Engineer: What is the target, and where does the binder sit?

Analyst: It is a DUF4825 domain-containing protein from Metabacillus crassostreae, possibly just one domain. The site centers on a strand that pairs with the third strand of a 67-residue minibinder. All structures and effects on binding here are computed, not measured.

Engineer: The target sequence is MEILRKVKGMLSSLFVLFLLNGCNTNNVDIFQYKNSYVGDNSAVSDILNFLPSKNQLEGFELETKEKPYGIIIHYHLEIEEGYEQTVLYNSTYLFSLIQNAELIKFDFEGMEYEMTKEKLEKWYGRDLNEFNNKEELDDFIQDQLKDQDKVKQLFN

The starting binder is MKKIIITGTRVSGSGDDAKYNFSFYDDKGNESFFMGITLERFQEKFPKAKLVEKTENYVILEMEEEN

Backbone model:
Amino acid sequence: MEILRKVKGMLSSLFVLFLLNGCNTNNVDIFQYKNSYVGDNSAVSDILNFLPSKNQLEGFELETKEKPYGIIIHYHLEIEEGYEQTVLYNSTYLFSLIQNAELIKFDFEGMEYEMTKEKLEKWYGRDLNEFNNKEELDDFIQDQLKDQDKVKQLFN
Amino acid sequence: MKKIIITGTRVSGSGDDAKYNFSFYDDKGNESFFMGITLERFQEKFPKAKLVEKTENYVILEMEEEN
């Protein structure tokens, strides 16, 4: 009786331990930064470290003293992804999460690209503040990326 | 401001392989951050930045404002 009860208690304790650890480690969501500001360097840094190409991130600059408010992002030259996908995906997230960002500049070792919120929303036909979770926004972006001719128009 | 002061705090490595987090305000007052890069790499990006002080744990550089 004692041994059987100890084994049952051990299994219950082990199960509770897994649930507690899972809850603590699975609570990371990039949308926790929804409605951030360009001037919040901690939020900007955290967002950039959740996005693709984070291993090539070298730095960023916050343009907050005159409009349009924006971010310059510096990546190492050895980025493996196509730059159009990185620019589209990351700017979409930054504009969706950072409420007063109007301009994102991407620096890929001297190859510079810029995106404005106005241009991107006009191209999408959607307001980027309408998205409320990662799955919804990821599905939307992936659907947009399927139309390669439309994507080429954005970058030409 | 006539001079931009750049502070690099060492986060890993030593000697020429040391990596720093650099921060400064540019000539417009905008914040700039560079994370986990060497002093050599920083000076490639900012060739006008002059090293003023180097210790085991930090570096200080200065850069003249552009007119």

What holds them together?

Analyst: Binder E31, F33 and M35 form backbone hydrogen bonds with target L62, F60 and E58. From a helix, binder R41 forms salt bridges with target E58 and E109, and binder K45 with E58. Each step is compared with the incumbent, the best design so far.

Engineer: The first step changes F to Q at position 33 and M to V at 35. The phenylalanine rests on target N41, F60 and L62, the methionine on L57, G59 and F60. Does this strengthen the binder's hold?

Analyst: No, predicted binding gets far weaker, and no reliable pose emerges. Both changes shrink the nonpolar surface covering target F60, a likely cost, though their effects cannot be separated.

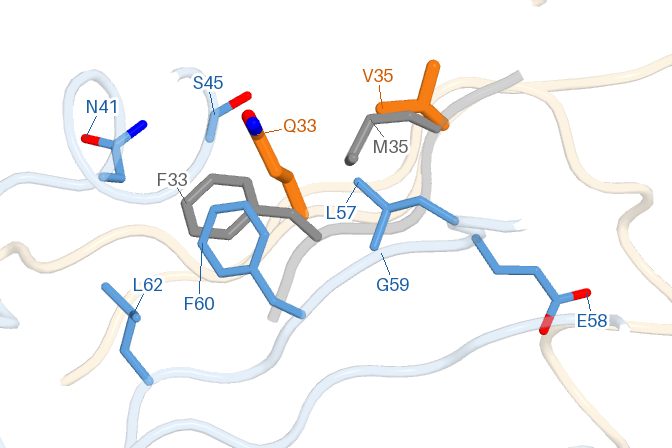
F to Q at 33 and M to V at 35 near target N41, G59 and F60, with old side chains gray, new ones orange and target residues blue. Here and below, any dashes link polar atoms that lie close in one sampled model; only those that persist from model to model count as bonds in the text.

Engineer: Next is S to R at position 32, where serine hydrogen-bonds to target E61. How does that fare against the incumbent?

Analyst: Far worse in the prediction, with no dependable placement. Arginine might seem a natural partner for glutamate, but its bulk may not fit here.

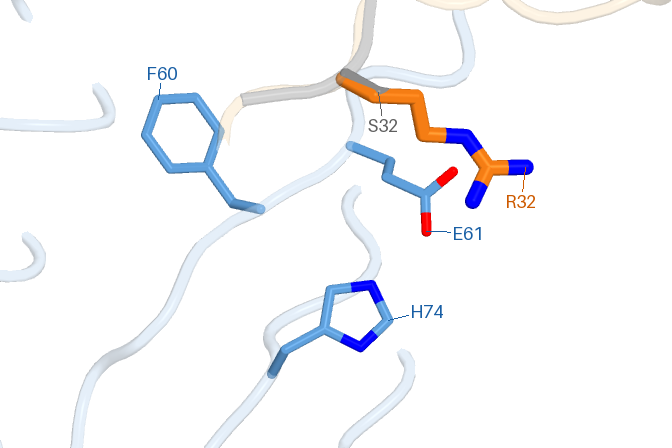
S to R at 32, overlaid on the earlier pose beside target F60, E61 and H74.

Engineer: Binder N30 lies against target L62 and E63 and hydrogen-bonds to the backbone of T64 and K65. Does N to S at position 30 improve recognition?

Analyst: No, predicted recognition worsens. Serine only grazes target L62 and E63, probably because it is too short.

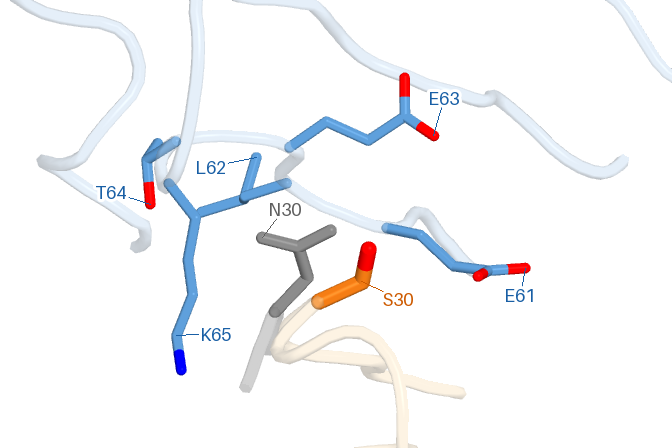
N to S at 30, beside target L62, E63, T64 and K65.

Engineer: Take E to P at position 31 with M to P at 35, whose backbones bond to target L62 and E58. What happens to affinity?

Analyst: Predicted affinity drops sharply, leaving no credible pose. Proline lacks an amide hydrogen and distorts strands, so two of them probably break the pairing.

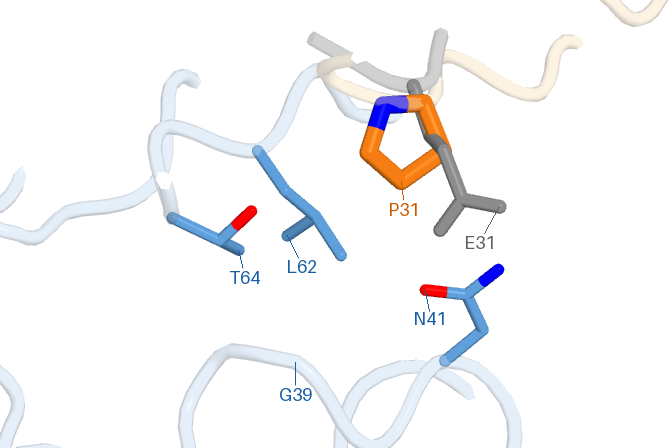
E to P at 31, near target N41 and L62.

Engineer: Binder G36 has no steady contact with the target. With G to N at position 36, is binding tighter or looser?

Analyst: Tighter, as modelled, so this becomes the incumbent. Asparagine makes no lasting contact either, so contacts do not explain the gain. Replacing a flexible glycine may steady the strand.

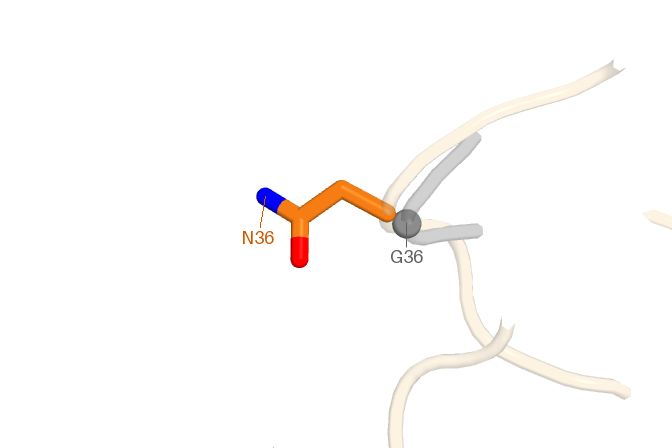
G to N at 36, with no target residue close enough to draw.

Engineer: Would N to D at position 30, with N back to G at 36, make the binder better? The first touches target L62 and E63, the second nothing steadily.

Analyst: Probably not; the prediction looks far worse. Aspartate hydrogen-bonds to target T64 and reaches K65, but brings negative charge near E63. That may add to the cost of undoing the change at 36.

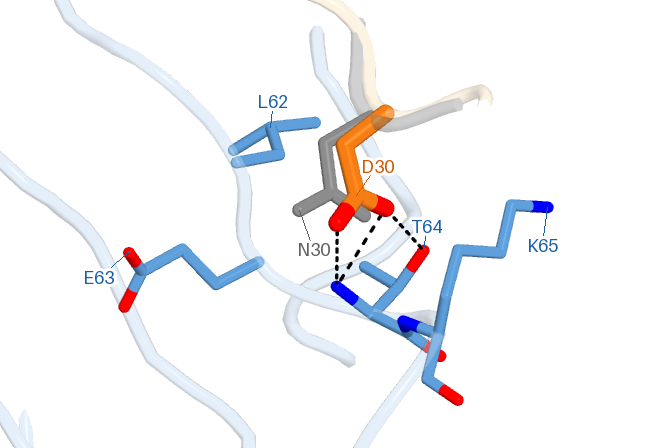
N to D at 30 beside target E63, T64 and K65, with the old binder overlaid on the new pose.

Engineer: Now F to W at position 24, which has no steady contact, and M to F at 35, which lies on target L57, G59 and F60. Does the hold strengthen?

Analyst: Yes, predicted binding strengthens, and both changes carry forward. Binder W24 brushes target E61, while F35 covers G59 and F60 and keeps its backbone bond. Binder K45 gains a salt bridge to target D107. A flat ring may suit the open surface over a glycine, but either change could be responsible.

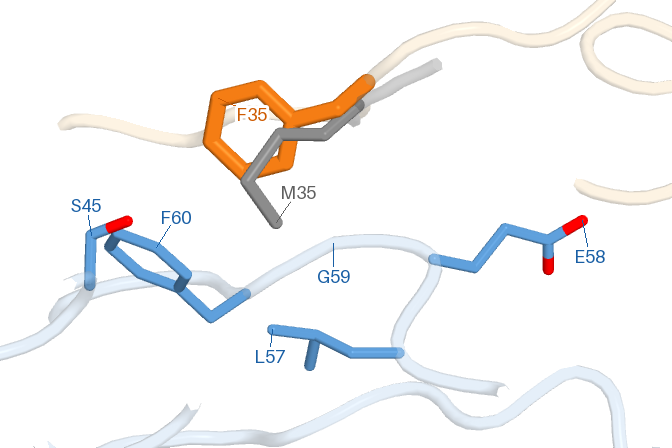
M to F at 35, beside target E58, G59 and F60.

Engineer: How does F to Y at position 33 with I to M at 37 fare? The old residues touch target N41 and F60, and target E58, respectively.

Analyst: It is predicted to fare better and becomes the incumbent. Tyrosine keeps phenylalanine's contacts, while methionine hardly reaches target E58. Binder S32 regains a hydrogen bond to target E61 lost in the previous step, and binder F34 settles against E61 too. The pair may seat the strand better, with neither change earning sole credit.

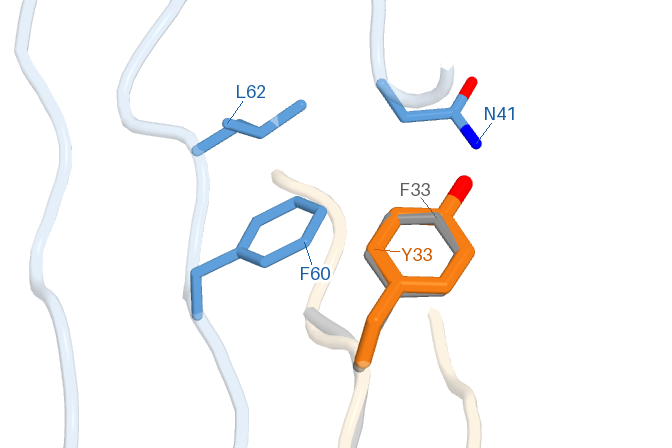
F to Y at 33, near target N41, F60 and L62.

Engineer: Consider Y to H at position 33 and F to I at 35. Those rings flank target F60, touching N41 and G59 respectively. Does recognition improve?

Analyst: No, modelled recognition worsens greatly. Histidine keeps tyrosine's partners, but isoleucine shifts to target L57 and E58, and binder K45 loses target D107. Reduced cover over target G59 and F60 is a plausible cause.

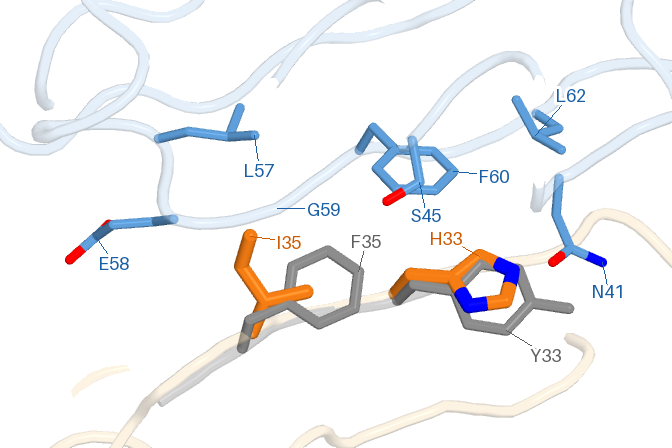
Y to H at 33 and F to I at 35, near target N41, L57, E58 and F60.

Engineer: What does E to R at position 31 do to affinity? The glutamate pairs with target L62 through its backbone.

Analyst: It lowers predicted affinity greatly. The backbone bond survives, but binder N30 leaves its packing on target K65, and binder F34 leaves E61. The side chain evidently matters, though the contacts do not show why.

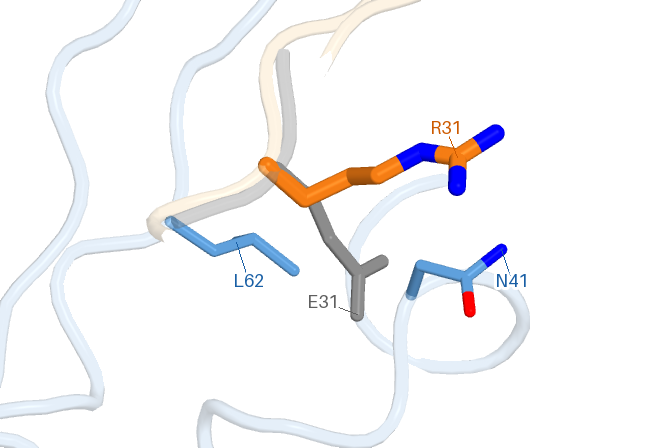
E to R at 31, near target N41 and L62.

Engineer: Binder E64, on the fifth strand, makes no steady target contact. Does E to V at position 64 bind more tightly or more loosely?

Analyst: Neither; it is expected to bind about as well, so the incumbent stays. Valine also sits outside the interface, which probably explains the tolerance.

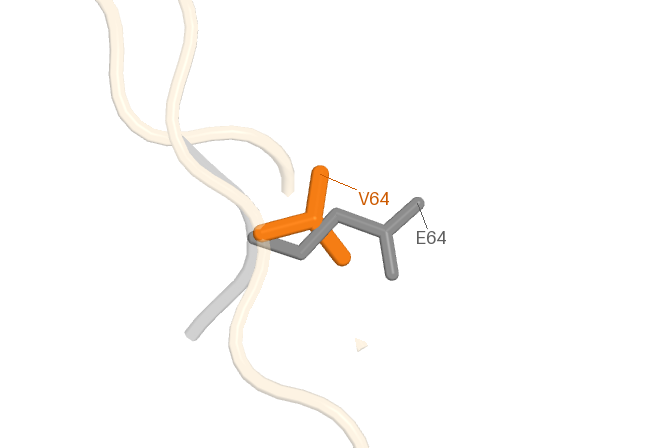
E to V at 64, with no target residue near enough to show.

Engineer: Would S to Y at position 32 and Y to A at 33 help? The serine bonds to target E61, and the tyrosine rests on N41 and F60.

Analyst: Probably not; the prediction looks worse. Binder Y32 touches target E61 without the hydrogen bond, and A33 keeps F60 but loses N41. Moving the ring one place puts it on the strand's opposite face, where it apparently cannot compensate.

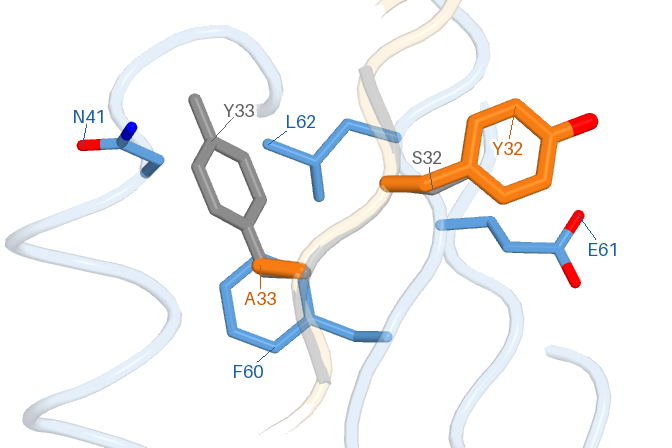
S to Y at 32 and Y to A at 33, near target N41, F60 and E61.

Engineer: Binder K45 forms salt bridges with target E58 and D107 and leans on H74. Does K to Q at position 45 strengthen the hold?

Analyst: No, computed binding gets much weaker. Glutamine scarcely reaches target E58, and both bridges vanish. This acidic patch very likely needs a positive partner.

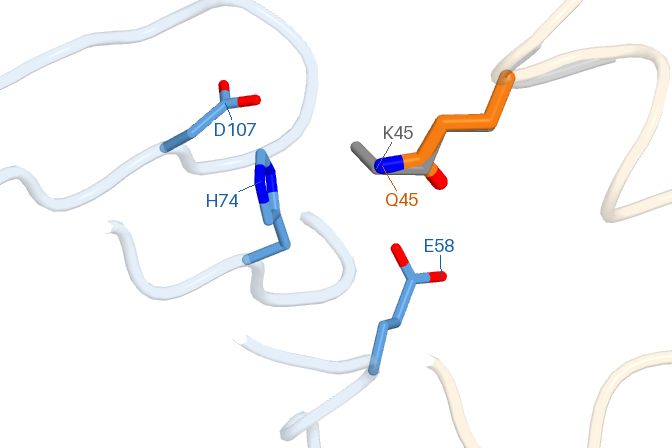
K to Q at 45, near target E58, H74 and D107.

Engineer: Then E to K at position 31, which pairs with target L62, and F to R at 35, which covers G59 and F60. How does that fare?

Analyst: Far worse, by prediction. Lysine loses the backbone bond, and arginine trades the ring's packing for hydrogen bonds to target N49 and the K54 backbone. Either could hurt, and positive charge at 31 has already done poorly alone.

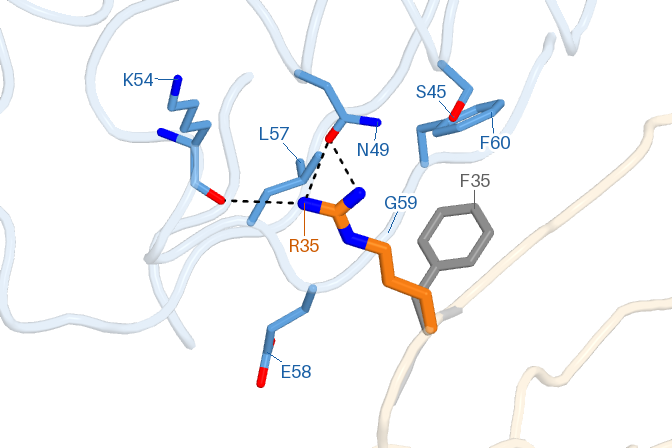
F to R at 35, near target N49, K54, G59 and F60.

Engineer: Does N to D at position 30 with Y to F at 33 improve recognition? The asparagine touches target E63 and bonds to the T64 and K65 backbone; the tyrosine touches N41 and F60.

Analyst: No, predicted recognition worsens. Phenylalanine keeps the same partners. Aspartate touches target L62 through K65 but loses the K65 hydrogen bond, plausibly because it lacks asparagine's donor group. Its charge near E63 is also suspect, though this change is never tested alone.

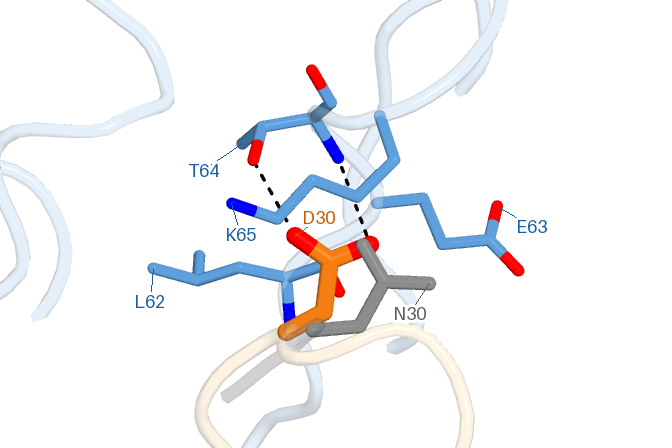
N to D at 30, beside target L62, E63, T64 and K65.

Engineer: What does N to L at position 30 do to affinity, given those same asparagine contacts?

Analyst: Nothing meaningful; predicted affinity holds steady and the incumbent stays. Leucine rests on target E61 and E63, and binder Y33 picks up L62. Packing apparently makes up for the lost hydrogen bonds.

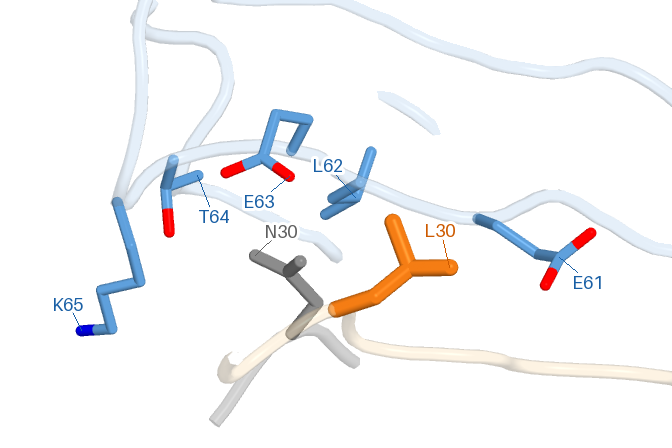
N to L at 30, near target E61, E63 and K65.

Engineer: Which design is best overall?

Analyst: The one carrying F to W at 24, F to Y at 33, M to F at 35, G to N at 36 and I to M at 37. It is predicted to bind far better than the start, with a confidently modelled interface.

Its sequence is MKKIIITGTRVSGSGDDAKYNFSWYDDKGNESYFFNMTLERFQEKFPKAKLVEKTENYVILEMEEEN

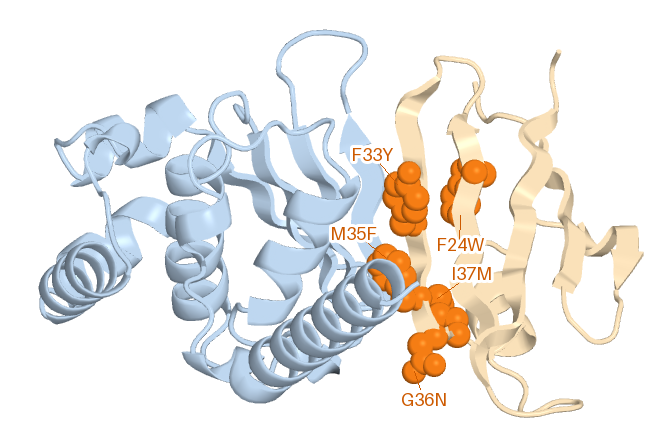
The final complex, with the target pale blue, the binder pale orange and side chains differing from the start as orange spheres.

Engineer: What does this target want from a binder?

Analyst: The predictions favor an unbroken strand pairing binder positions 31, 33 and 35 with target L62, F60 and E58. They favor large aromatic rings at 33 and 35, another at 34 against target H74, and positive binder R41 and K45 facing the acidic patch, although 34 and 41 are never varied. Position 30 suits a neutral, medium-sized side chain, 31 glutamate, 32 a small hydrogen-bonding serine, and 36 asparagine over glycine.

They disfavor serine at 30, arginine at 31 or 32, and losing the charge at 45. On evidence from paired changes only, they also disfavor aspartate at 30, prolines in the strand, and smaller or charged replacements for the rings at 33 and 35.